# Reading the interface between a minibinder and a DUF3795 protein

The target is a DUF3795 domain-containing protein from Bacillota, with this sequence: MREDRGMAYCGLACCVCSESDCPGCHARGCEHKDMCGILACCLRKGMDGCYVCDEFPCDEDMLKKRRVRVFNQCLQKSGPAEIMRCLKRNEEAGIRYHHTGQLIGDYDLENDRDIEELLMKGGVHSRG

The starting design is a 70-residue minibinder: NNLTEAEEDKLEKEMNALAQELYKLMKKSGVSEKMIRKVRRMLIFLFDSNQFEKGFRFIRKEIKKLKAAQ

Here is the predicted structure of the unmutated complex.
Amino acid sequence: MREDRGMAYCGLACCVCSESDCPGCHARGCEHKDMCGILACCLRKGMDGCYVCDEFPCDEDMLKKRRVRVFNQCLQKSGPAEIMRCLKRNEEAGIRYHHTGQLIGDYDLENDRDIEELLMKGGVHSRG
Amino acid sequence: NNLTEAEEDKLEKEMNALAQELYKLMKKSGVSEKMIRKVRRMLIFLFDSNQFEKGFRFIRKEIKKLKAAQ
């Protein structure tokens, strides 16, 4: 896990993204920063991420994405340090944020509960 | 307007499948692995930001260009 990348302002898990070389949006090195309204908004409001915003979830398209919404909800409940610990444990257990060469990964599940359970509890001791 | 969750799930699967078609065509056409990774990073950004219309438009345009060059 690339702990130096952390969590994005929007709730993306840059620290476990194997498909990008960017240093994370908090370092402002993201190649897509000029296309990201959430980055601009968080900088303007002095927020470390959407999860601390009183308006969460707002109308930004990224926050409508199920995985992103659930990750932000978990960030609200447990804070970024705990979420990064869970992500590290999951990555070491073979859980992939993106499958090799894919847009979809193991967290892109069809309901909120399954995503939260995978993130927070991992795949170990999951019932079949 | 706003997508339902069922519509979002459908678009995610469609975009992922179309992206795989593009990557296969790029590889078959001799596009460098470095360039394929750059395209993948852009598509991951569009996918993760729920920008499916832009994603589909980009992928379809690139497929058309590659097929025209055959």

The site combines loops and helices. One target loop presents G101, Q102, L103 and I104. Other target residues offer packing surface (H32, M35, M62), positive charge (K64, K65, R66, R67) or negative charge (E19, E31, D108, E110). The binder meets them mainly with its first two helices.

Each variant is built on the best design so far and compared with it. All structures and binding effects here are computed predictions, and however plausible they look, none has been measured.

## Around the target's G101 to I104 loop

What does I44S do on the binder's second helix?

Result: Computed binding is about the same, and the mutation is not kept. Binder I44 rests against target E19, H98 and L103, whereas the small, polar serine only grazes L103. Binder A19 also loses its contact with L103. The contacts do not explain why this loss of packing costs so little.

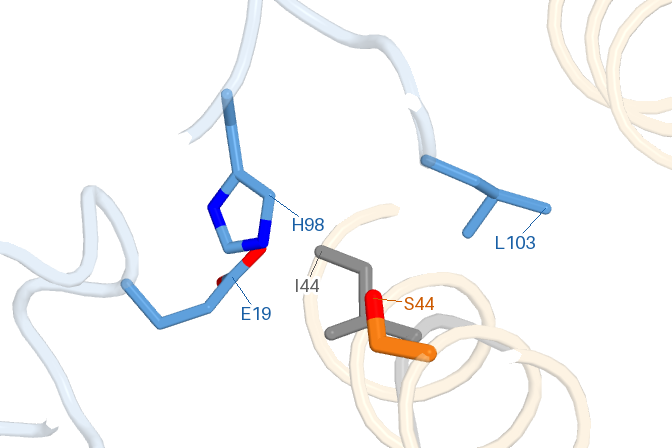
Binder mutation I44S, with the old side chain in gray, the new one in orange, and target E19, H98 and L103 in blue. Dashes in these pictures mark polar contacts in a single prediction; the text counts only contacts that most of the models share.

How does Q20D fare on the first helix?

Result: It is predicted to be tolerated but brings no advantage, so Q20 stays. The binder's glutamine hydrogen-bonds to the backbone of target G101 and lies against Q102. The shorter aspartate hydrogen-bonds to Q102 instead, so one polar contact may be standing in for another.

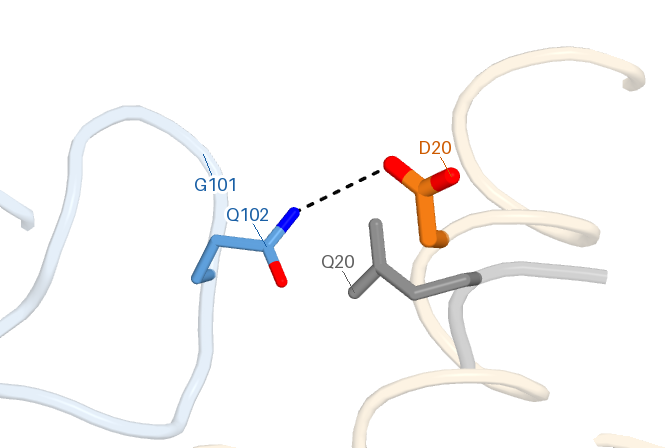
Binder mutation Q20D beside target G101 and Q102.

## Along the first helix

What follows when K13Q removes a positive charge?

Result: The predicted effect is neutral, and the starting design remains the best so far. Binder K13 forms a salt bridge with target E110, while glutamine merely brushes target I104. The bridge may be worth little, as is common when water competes for both charges.

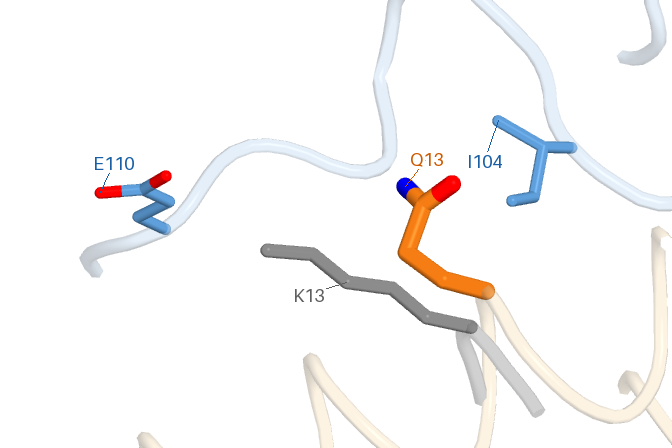
Binder mutation K13Q with target I104 and E110.

What happens when E12W puts a large ring in place of an acid?

Result: Computed binding holds level, and the variant is set aside. Binder E12 pairs with target K65 but also sits near the like charge of target D108. Tryptophan makes only faint contact with target K65 and I104. Losing an attraction and a repulsion together may roughly balance out.

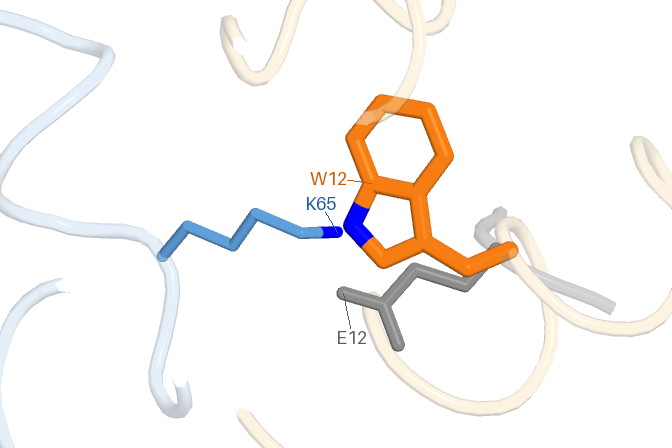
Binder mutation E12W beside target K65.

What is the effect of the short amide in K13N?

Result: This mutation is predicted to leave binding about where it was, and it is not adopted. Like glutamine, asparagine gives up the salt bridge to target E110 and just reaches I104. Both variants suggest that the binder does not depend on a positive charge here.

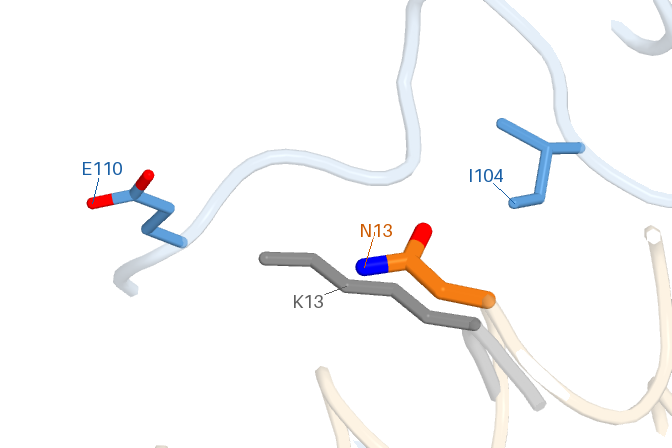
Binder mutation K13N with target I104 and E110.

How does the interface respond to M15Y?

Result: The mutation is predicted to impair binding, so M15 stays. Both side chains lie against target L103. Elsewhere, the backbone of binder F47 loses its hydrogen bond to target K65, and binder E8 trades a hydrogen bond to the backbone of target R66 for a salt bridge. A rigid ring may fit less easily than flexible methionine, though the contacts give no clear cause.

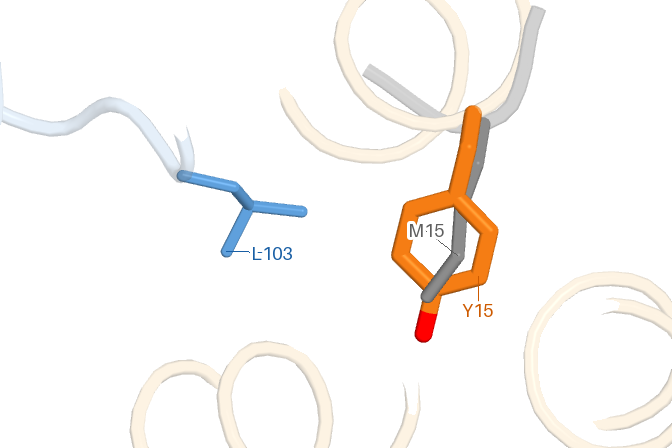
Binder mutation M15Y beside target L103.

What does tyrosine bring in E12Y?

Result: Predicted binding is essentially unchanged, and the starting design stands. The binder's salt bridge to target K65 becomes a packing contact, and the like-charge pairing with target D108 disappears. As with tryptophan, gains and losses appear to cancel.

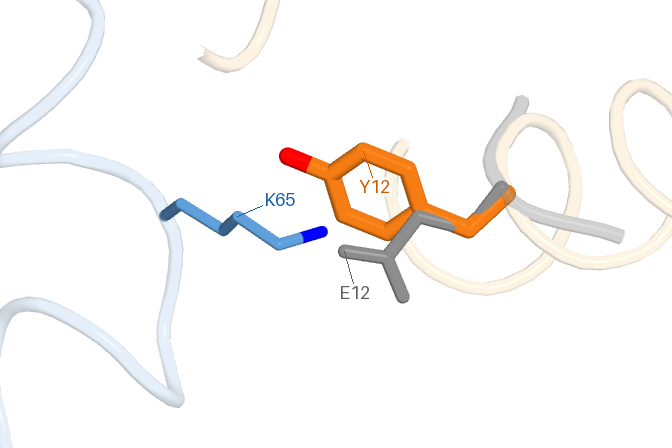
Binder mutation E12Y beside target K65.

## Near target K64, K65 and L103

What happens when F47L replaces a ring on the second helix with a branched chain?

Result: Computed binding goes up, making this the best design so far. Binder F47 touches target K65, L103 and I104, and its backbone hydrogen-bonds to K65. Leucine retains only the L103 contact, but new packing appears elsewhere: binder E12 against target I104, binder L43 against target L103, and binder F45 against target M62. The smaller hydrophobic side chain may let its neighbours settle closer to the target.

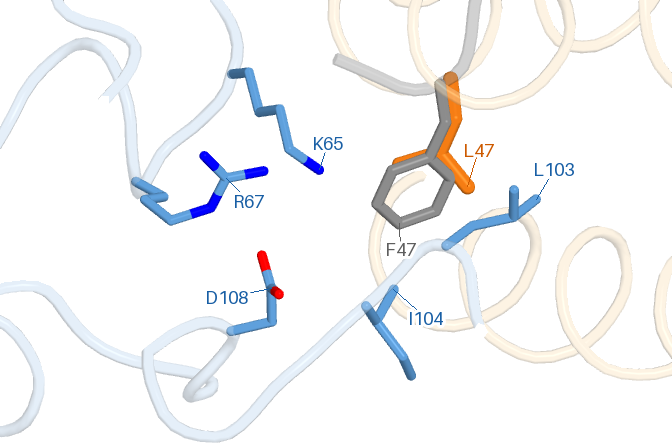
Binder mutation F47L among target K65, R67, L103, I104 and D108.

With L47 in place, what does E8Q do?

Result: It is predicted to boost binding and is carried forward with F47L. Glutamate and glutamine both only skim target K64, while binder D48 gains a contact with target M62. The local contacts do not explain the gain, which might reflect the removal of a negative charge or a small shift of the binder.

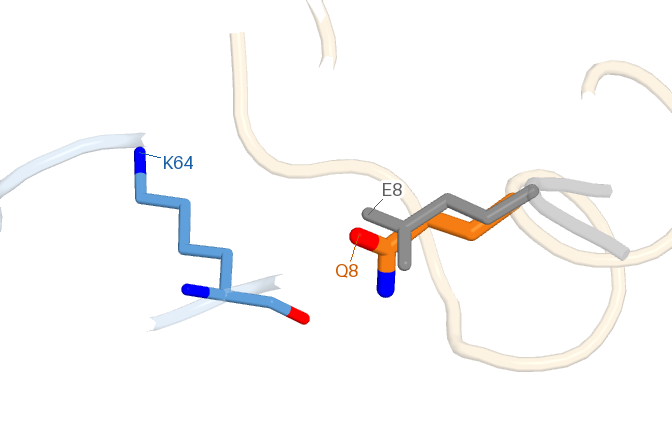
Binder mutation E8Q beside target K64.

## Across both helices

How does E12K+F45H compare with the best design so far?

Result: The predicted effect is strongly negative, and neither mutation is kept. Binder position 12 switches its salt bridge from target K65 to D108 and still touches I104. Binder F45 lies against target H32, M35 and M62, whereas histidine finds no stable contact. The bridge between binder R40 and target E19 also goes.

Methionines suit a nonpolar ring better than a polar one, so F45H is a plausible cause. However, neither mutation is tested alone, and a lysine near target K65 could also contribute.

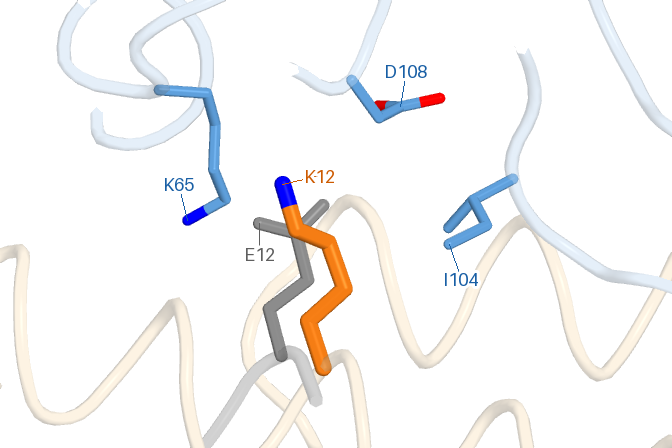
Binder mutation E12K with target K65, I104 and D108.

What comes of N16E+D48S?

Result: Computed binding goes down sharply, and the pair is dropped. Binder N16 hydrogen-bonds to target Q102 and the L103 backbone and rests on I104. Glutamate keeps the backbone bond and touches Q102 and L103, but loses the Q102 bond and the I104 contact. Binder M15, A19 and Q20 also lose packing against this loop.

Binder D48 forms salt bridges with target K65 and R67 and contacts L12 and M62. Serine, short and uncharged, keeps only L12. Either the disturbed loop contacts or the lost charge pairing could account for the decline.

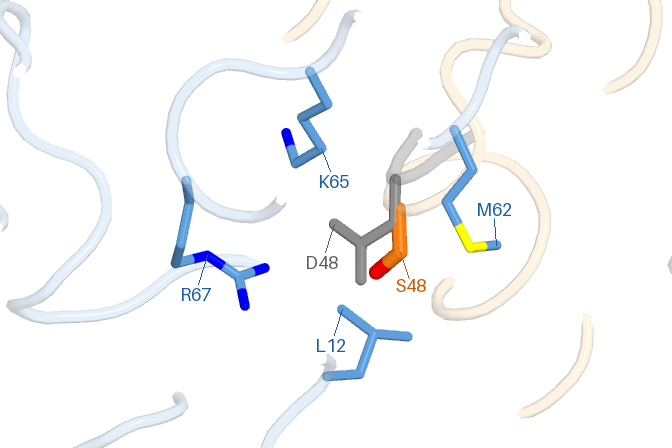
Binder mutation D48S with target L12, M62, K65 and R67.

What is the outcome of N16H+M42T?

Result: The pair is predicted to be highly damaging and is left behind. Histidine lies against target Q102, L103 and I104 without the hydrogen bonds of asparagine, and binder E12, M15 and Q20 lose packing on the same loop. At binder position 42, threonine meets target H32 more fully than methionine does.

Both variants that replace N16 fare much worse, which suggests that its small amide suits this loop. Each carries a second mutation, so the cause remains uncertain.

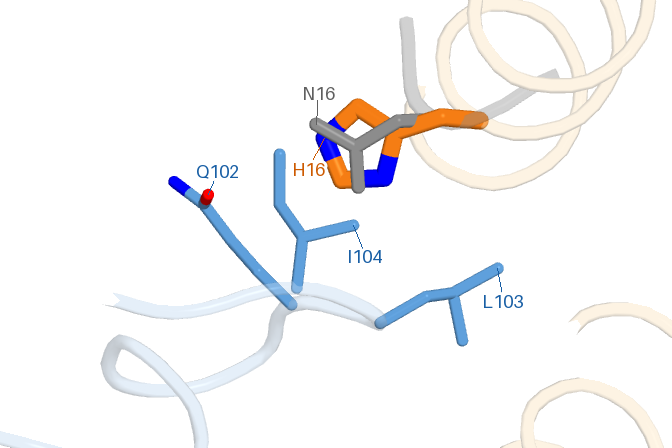
Binder mutation N16H with target Q102, L103 and I104.

## Around target L103 and out to the rim

What does shortening an arginine with R40N do?

Result: It is predicted to be tolerated without benefit, so R40 stays. The binder's arginine forms a salt bridge with target E19 and a hydrogen bond to the Q102 backbone. Asparagine scarcely reaches target E19 and L103. A new hydrogen bond from binder Q20 to target Q102 may offset part of the loss.

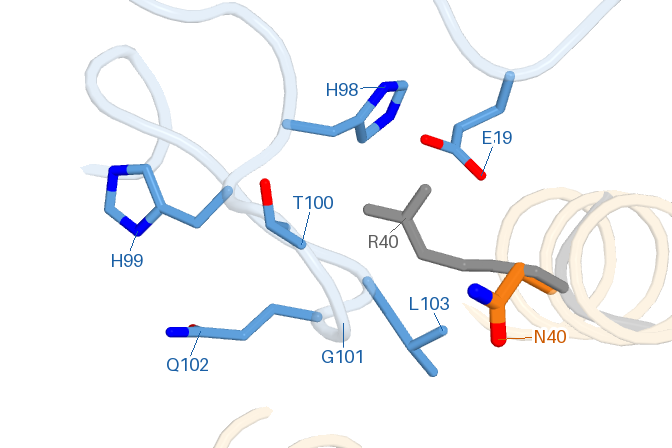
Binder mutation R40N with target E19 and the stretch from H98 to L103.

What happens when L47I moves the side chain's branch point?

Result: Computed binding hardly moves, and leucine is retained. Both isomers sit against target L103. With isoleucine, binder M15 and I44 lose contact with L103 and binder D48 with target M62, while binder R37 meets target D21 and binder R40 hydrogen-bonds to target S18. These shifts may offset one another.

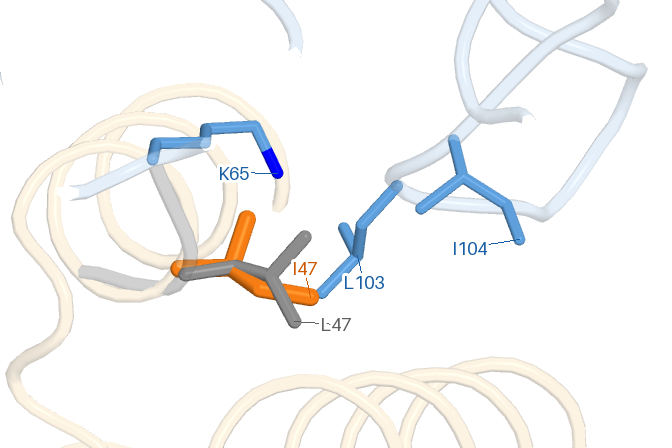
Binder mutation L47I with target K65, L103 and I104.

How does an aromatic ring perform in R40F?

Result: The predicted effect is neutral, and the best design so far is unchanged. Phenylalanine exchanges arginine's polar links to target E19 and Q102 for packing along G101, Q102 and L103. Together with R40N, this suggests that binder position 40 accepts quite different chemistries.

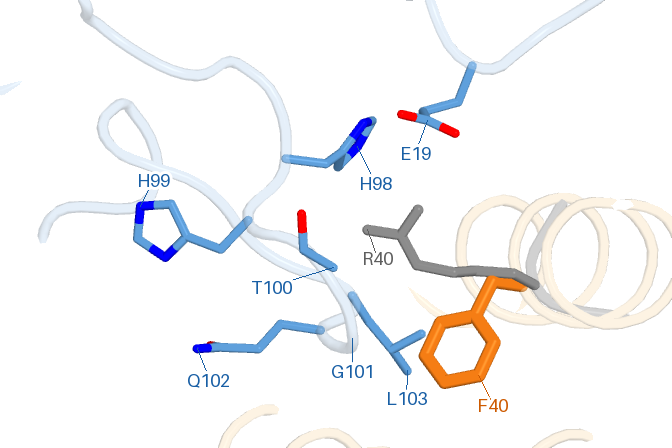
Binder mutation R40F with target E19 and the stretch from H98 to L103.

What does the pair Y23F+N50L do?

Result: It is predicted to improve binding, and both mutations are kept. Binder Y23 touches target G101, and phenylalanine, lacking the hydroxyl, also reaches L103. In a binder loop, N50 only brushes target D61, K64 and K65, while leucine settles against them, plausibly using the hydrocarbon stems of the lysines. Binder N1 gains hydrogen bonds to target D61 and K64 as well. Fuller packing may explain the gain, but neither mutation can be credited alone.

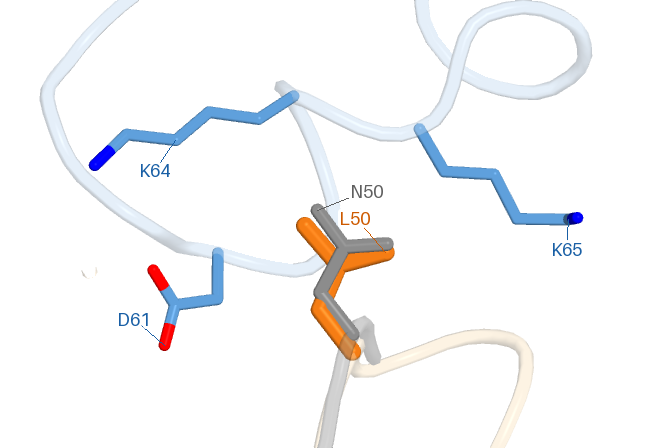
Binder mutation N50L with target D61, K64 and K65.

## The whole interface

The best design overall carries E8Q+Y23F+F47L+N50L and is predicted to bind far better than the start: NNLTEAEQDKLEKEMNALAQELFKLMKKSGVSEKMIRKVRRMLIFLLDSLQFEKGFRFIRKEIKKLKAAQ

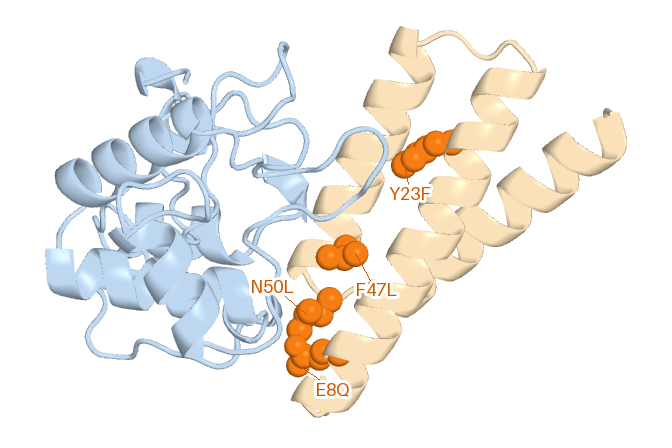
The final complex, with the target in pale blue, the binder in pale orange and the side chains that differ from the start as orange spheres.

The predictions favor a binder that surrounds target L103 with nonpolar side chains, here M15, A19, F23, L43, I44 and L47. Fit seems to matter more than size: methionine is preferred to tyrosine at 15, and leucine or isoleucine to phenylalanine at 47. They also favor glutamine over glutamate at binder position 8, and F23 and L50 as a pair.

Three other binder positions appear to carry the interface, although the evidence comes from paired mutations. The predictions favor a small hydrogen-bonding amide at 16 for target Q102 and L103, a nonpolar ring at 45 for target H32, M35 and M62, and an acid at 48 for target K65 and R67.

Binder positions 12, 13, 20, 40 and 44 tolerate the single mutations tried, with no predicted gain. The changes to avoid, by these predictions, are tyrosine at 15 and combinations that strip hydrogen bonds from 16, packing from 45 or charge from 48.